Designing a minibinder against thioredoxin

The target is thioredoxin from Bacilli: MQEWNEKELNDAILQKETICLYLYTPMCGTCQVASKMLSVALELFPNLTSGKMNVNFIPSIAMQYKIESVPCLLLFKEGQLIEKIYAFQSVPHLYMLLKELNS

The starting binder is: NNNDKLLSMKELEAEFIKVQEEHGDEEAGAMAALKKVVTVTVDGEELEVTLKDYLEAFVEAEEETAGESPEAFRKALKKKVRKAAAKLKAAQQ

Every structure and outcome here comes from a computed prediction of the interface, and none is measured.

1. What happens when the binder takes A to F at position 30 and M to K at position 31? A30 rests against target S39 and V40, and M31 against target E43. Computed binding goes down sharply, and the variant cannot be placed reliably. A plausible cause is that phenylalanine is too bulky for the alanine's space, though the substitutions are not tested separately.

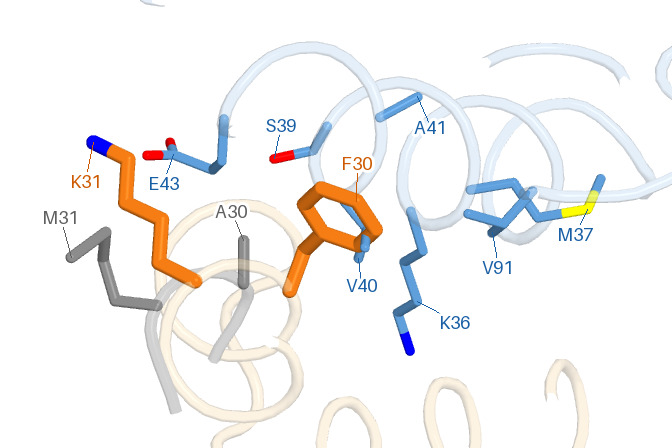
Binder A to F at position 30 and M to K at position 31, overlaid on the baseline pose near target S39, V40 and E43, with old side chains gray, new ones orange and target residues blue. In every panel, a dashed line is a polar contact in that particular model; the text counts only contacts that most of the models share.

2. How does the binder fare with L to I at position 12, E to L at position 13 and F to D at position 16? In its first helix, L12 grazes target P92, E13 meets S90 and F16 lies on V40. The variant comes out far behind in the prediction, with no dependable pose. Putting a charge against hydrophobic V40 is probably part of the cost.

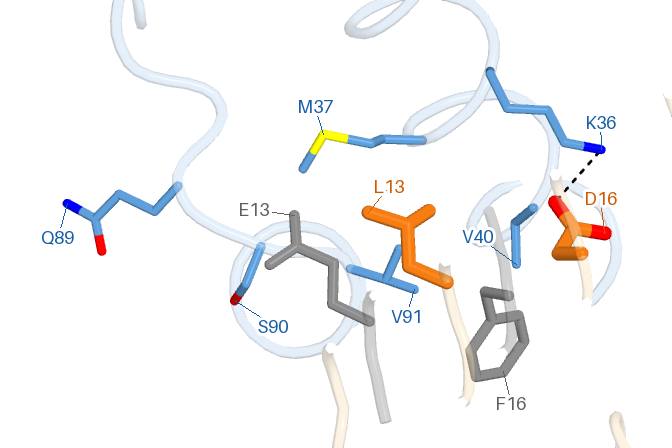
Binder E to L at position 13 and F to D at position 16, near target V40, S90 and V91.

3. What does L to A at position 12 do alone? The leucine only brushes target P92. The substitution is predicted to diminish binding, and the binder's placement becomes uncertain. So faint a contact hardly explains this; the leucine may also support the binder's own fold.

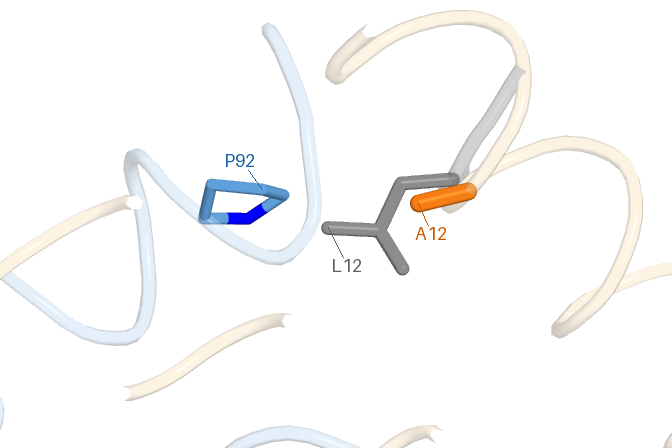
Binder L to A at position 12, overlaid on the baseline pose beside target P92.

4. What about M to P at position 9 with E to I at position 56? M9 sits against target S90 and P92, and E56 against Y95. Computed binding goes up a great deal, and this variant becomes the baseline. P9 and I56 only skim target S90 and Y95, respectively. Meanwhile, binder L12 settles onto target P92, binder E13 moves from S90 to M37, and binder I17 reaches K36. The gain may come from a better seated first helix, but neither substitution can be credited alone.

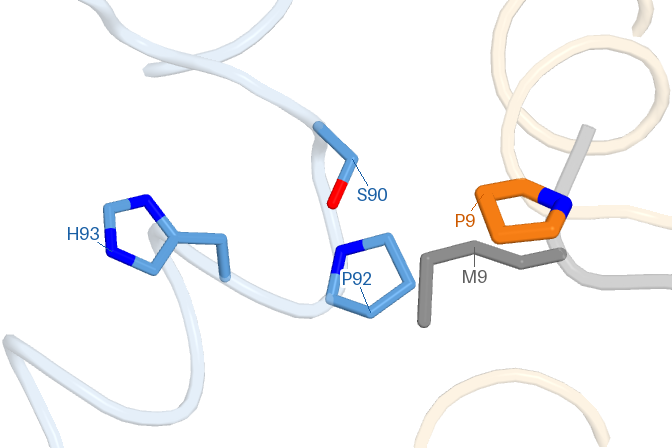
Binder M to P at position 9, near target S90, P92 and H93.

5. What follows from M to R at position 31? The methionine lies against target E43. The substitution is predicted to boost binding and joins the baseline. Arginine keeps the contact and adds a salt bridge to E43, the likely source of the gain. Binder E27 also picks up a hydrogen bond to the backbone of target M1.

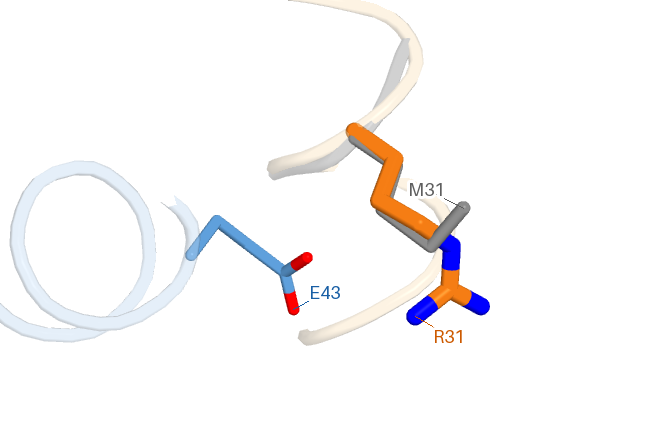
Binder M to R at position 31, beside target E43.

6. How do F to L at position 16, L to K at position 34 and V to T at position 59 work together? F16 touches target V40 and V91, L34 touches V40, E43 and L44, and V59 touches P92, Y95 and M96. The variant is far inferior by the score. L16 keeps its partners. K34 forms a salt bridge and a backbone hydrogen bond with target E43 but leaves V40 and L44, while T59 loses P92. The new polar bonds apparently cannot repay the lost hydrophobic packing.

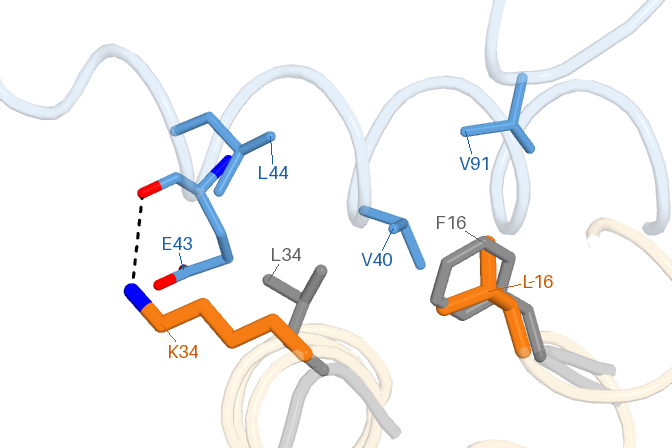
Binder L to K at position 34 and F to L at position 16, near target V40, E43, L44 and V91.

7. What is the effect of P to L at position 9 and F to V at position 16? P9 lightly touches target S90, while F16 spans V40 and V91. Computed binding goes down steeply. L9 reaches target P92, but V16 holds only V40. Valine is probably too short to cover the surface under the ring, though losing the proline may matter too.

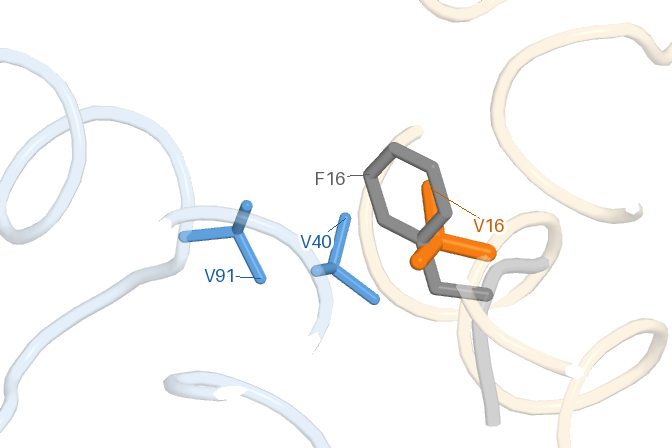
Binder F to V at position 16, near target V40 and V91.

8. Where do P to N at position 9, E to V at position 27 and V to R at position 59 lead? P9 skims target S90, E27 bonds to the M1 backbone close to the like-charged E43, and V59 rests on P92, Y95 and M96. This variant comes out behind in the prediction. It docks differently, with N9 just reaching target Y95 and K99, V27 on K36 and M37, and R59 on F45 and the L44 backbone. A long, charged arginine may not fit the valine's largely hydrophobic site.

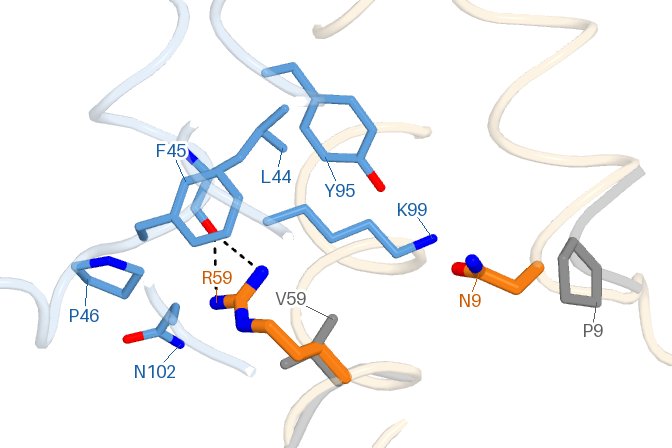
Binder V to R at position 59 and P to N at position 9, near target L44, F45, Y95 and K99, with the old binder overlaid on the new pose.

9. What comes of P to S at position 9, Q to E at position 20 and E to M at position 27? P9 brushes target S90, Q20 hydrogen bonds to S39 and the K36 backbone, and E27 bonds to the M1 backbone. The combination is predicted to diminish binding greatly. S9 gains a hydrogen bond to target S90, E20 lies against K36 and V40, and M27 against S39 and E43. The hydrogen bonds lost at positions 20 and 27 may be responsible: unlike glutamine, a charged glutamate cannot donate one to a backbone carbonyl.

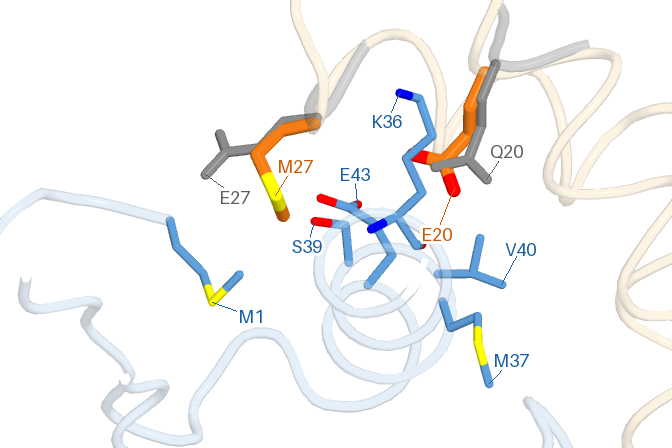
Binder Q to E at position 20 and E to M at position 27, near target M1, K36, S39 and E43.

10. How does the prediction respond to F to Y at position 16, E to L at position 26 and V to S at position 59? F16 covers target V40 and V91, E26 hydrogen bonds to S35, and V59 meets P92, Y95 and M96. The variant falls far behind the baseline. Y16 leaves target V40 to lie on S90, V91 and P92, L26 moves to V33, and S59 retains only Y95. Lost packing and the missing S35 bond could both contribute.

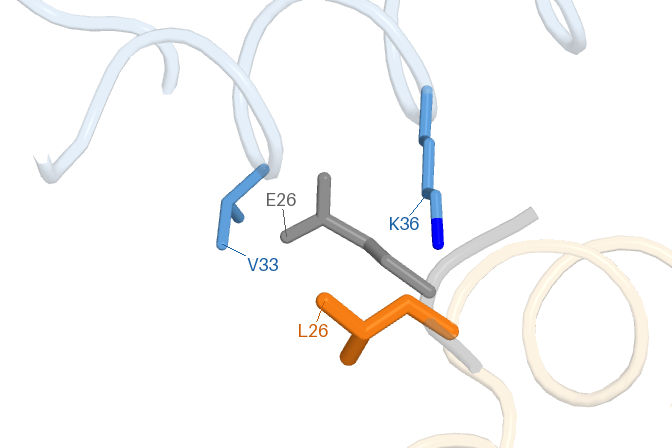
Binder E to L at position 26, near target V33 and K36, with the old binder overlaid on the new pose.

11. What does E to I at position 26 do by itself? The glutamate lies along target S35 and S39 and hydrogen bonds to S35. Computed binding goes down by a wide margin. I26 touches target V33 and K36, and the pose shifts, pulling binder F16 off V40 and binder I17 off K36. A polar group here seems to hold the binder in register, which isoleucine cannot do through hydrogen bonding.

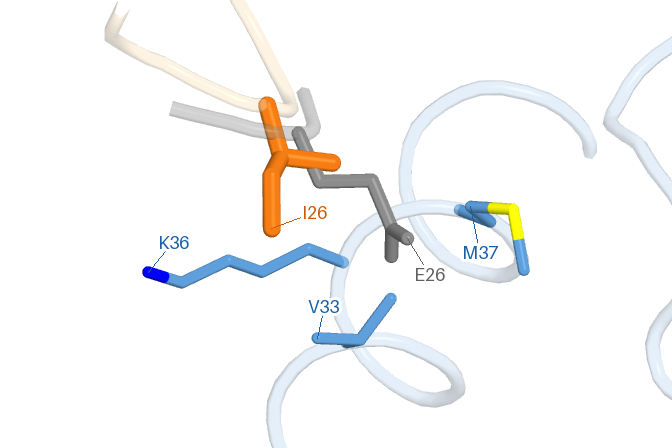
Binder E to I at position 26, near target V33, K36 and M37, with the old binder overlaid on the new pose.

12. What happens with E to D at position 13, I to F at position 17 and Q to M at position 20? E13 touches target M37, I17 touches K36, and Q20 bonds to S39 and the K36 backbone. The variant is superior by the score, and all three substitutions enter the baseline. D13 meets target S90 and V91 and hydrogen bonds to the V91 backbone. F17 spreads over target V33, K36 and M37, M20 lies on K36 and V40, and binder E26 takes up a hydrogen bond to S39. Broader packing on the target helix and a polar anchor nearby plausibly share the credit.

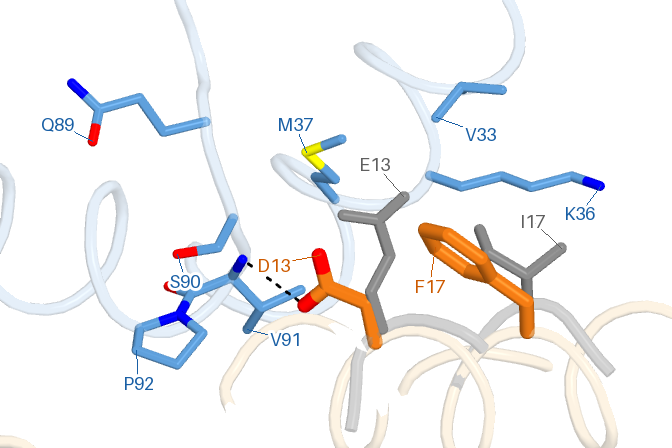
Binder E to D at position 13 and I to F at position 17, near target V33, K36, M37, S90 and V91.

13. How about E to Q at position 27 with V to L at position 59? E27 bonds to the target's M1 backbone near the negative E43, and V59 sits on P92, Y95 and M96. Computed binding goes down. Q27 hydrogen bonds to target E43 and L59 keeps the valine's partners, but binder L55, F58 and E63 lose their packing against Y95, P92 and K99, respectively. The larger leucine may prop the third helix away from the target.

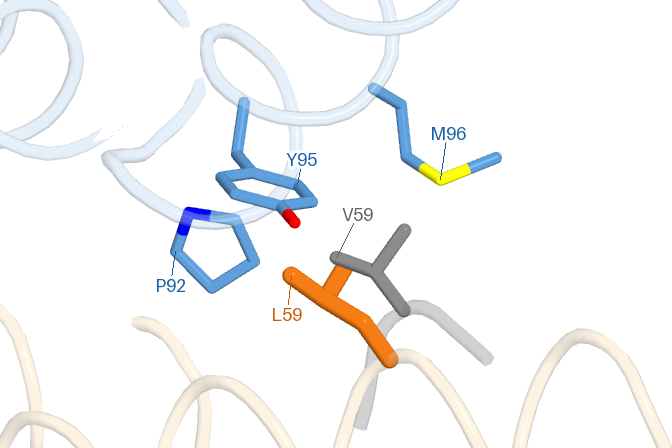
Binder V to L at position 59, near target P92, Y95 and M96.

14. What results from M to Q at position 20, R to M at position 31 and A to L at position 84? M20 touches target K36 and V40, R31 forms a salt bridge with E43, and A84 has no lasting target contact. The prediction is about level, so the baseline stays. Q20 regains its bonds to target S39 and the K36 backbone, M31 touches E43 without the bridge, and L84 finds no partner. The effects may each be small, or they may cancel.

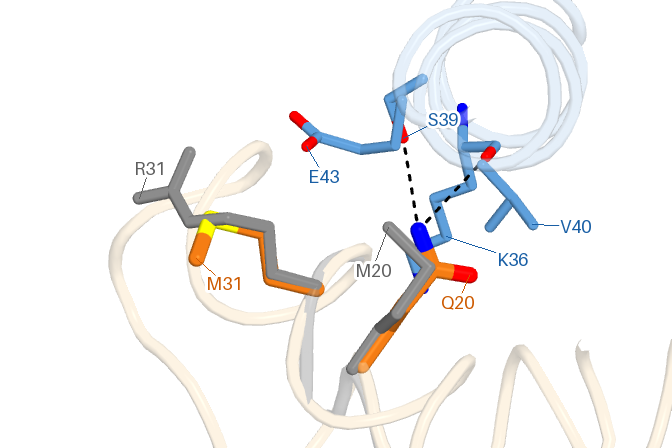
Binder M to Q at position 20 and R to M at position 31, near target K36, S39, V40 and E43.

15. What do P to D at position 9, R to K at position 31 and K to R at position 52 bring? P9 grazes target S90 and P92, R31 pairs with E43, and K52 leans on L44. Computed binding is essentially unchanged, and the baseline is kept. D9 sits more closely on target S90 and P92, K31 touches E43 without a salt bridge, and R52 eases off L44 as binder L55 reaches it. Small gains and losses appear to balance.

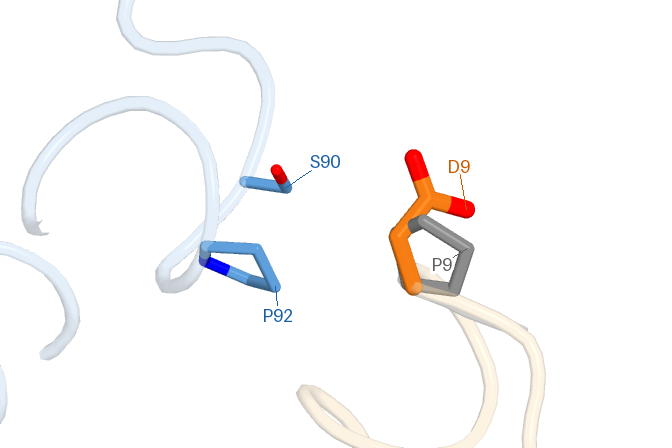
Binder P to D at position 9, near target S90 and P92.

16. How does E to D at position 26 compare? The glutamate hydrogen bonds to target S35 and S39 and lies against K36. The variant roughly ties by the score and is not carried forward. D26 keeps the S35 bond, loses S39 and gains a salt bridge with target K36. This suggests that an acidic group able to bond to S35 matters more than side chain length.

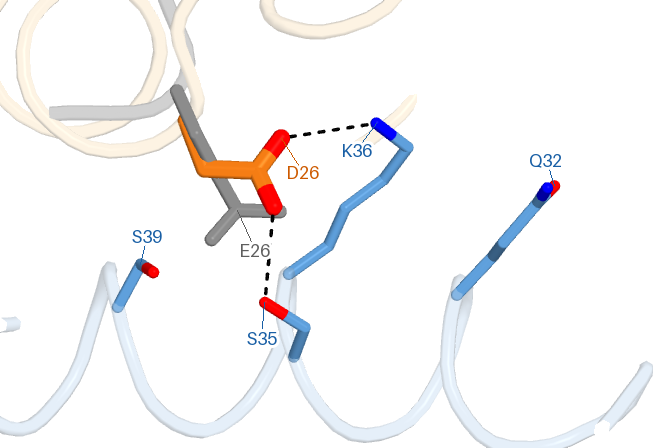
Binder E to D at position 26, near target Q32, S35, K36 and S39.

17. What is the effect of V to L at position 59, E to Y at position 63 and A to L at position 84? V59 contacts target P92, Y95 and M96, E63 forms a salt bridge with K99, and A84 has no steady partner. The variant comes out behind in the prediction. L59 keeps only target Y95, binder F58 leaves P92, and neither Y63 nor L84 holds a target contact. Crowding at position 59 and the lost salt bridge are both plausible causes.

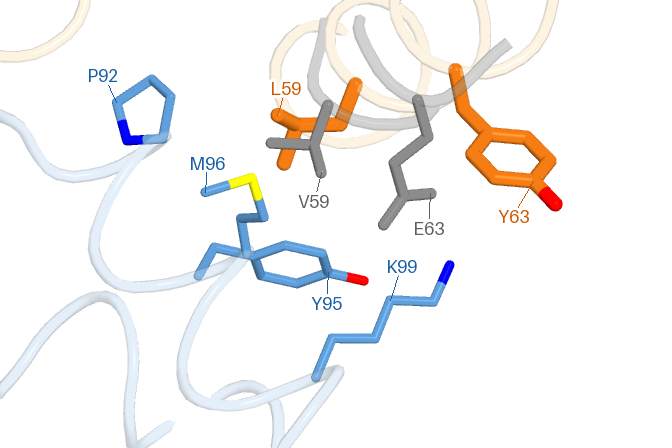
Binder V to L at position 59 and E to Y at position 63, near target P92, Y95, M96 and K99.

The best design overall is variant 12, which carries P9, D13, F17, M20, R31 and I56. It comes out far ahead of the start in the prediction, with a confidently modelled interface.

Its sequence is: NNNDKLLSPKELDAEFFKVMEEHGDEEAGARAALKKVVTVTVDGEELEVTLKDYLIAFVEAEEETAGESPEAFRKALKKKVRKAAAKLKAAQQ

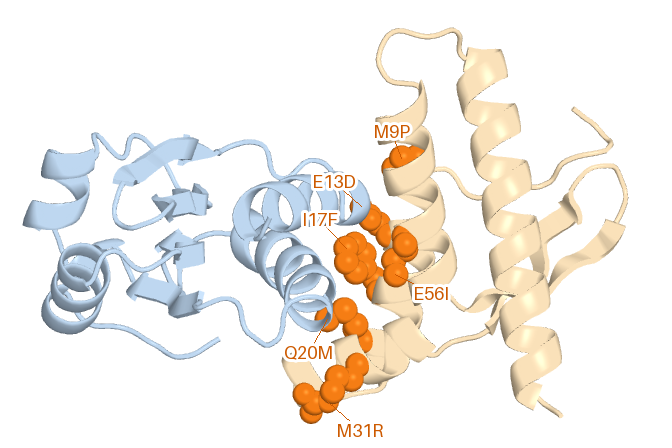
The final complex, with the target pale blue, the binder pale orange and side chains that differ from the start as orange spheres.

Against this target, the predictions favor well-fitted hydrophobic side chains over the surface around V40, L44, V91 and P92. On the binder, that means phenylalanine at position 16 to span target V40 and V91, leucines at positions 12 and 34, a small alanine at 30, and a compact valine at 59 against target P92, Y95 and M96. Binder F17 and M20 extend the packing around target K36, although glutamine also appears workable at 20.

Around that core, the predictions favor polar anchors: glutamate or aspartate at binder position 26 for target S35, aspartate at 13 for the V91 backbone, and glutamate at 63 for K99. Arginine at 31 helps opposite target E43 when introduced alone, though some combinations do as well without it. The preferences at positions 12, 26 and 31 rest on single substitutions, while the others are inferred from combinations.

The predictions argue against a hydrophobic residue at binder position 26 and against trimming L12 to alanine. More tentatively, they disfavor replacing F16 or V59, adding bulk at 30, and placing glutamate at 20 or lysine at 34, even where the lysine gains a salt bridge.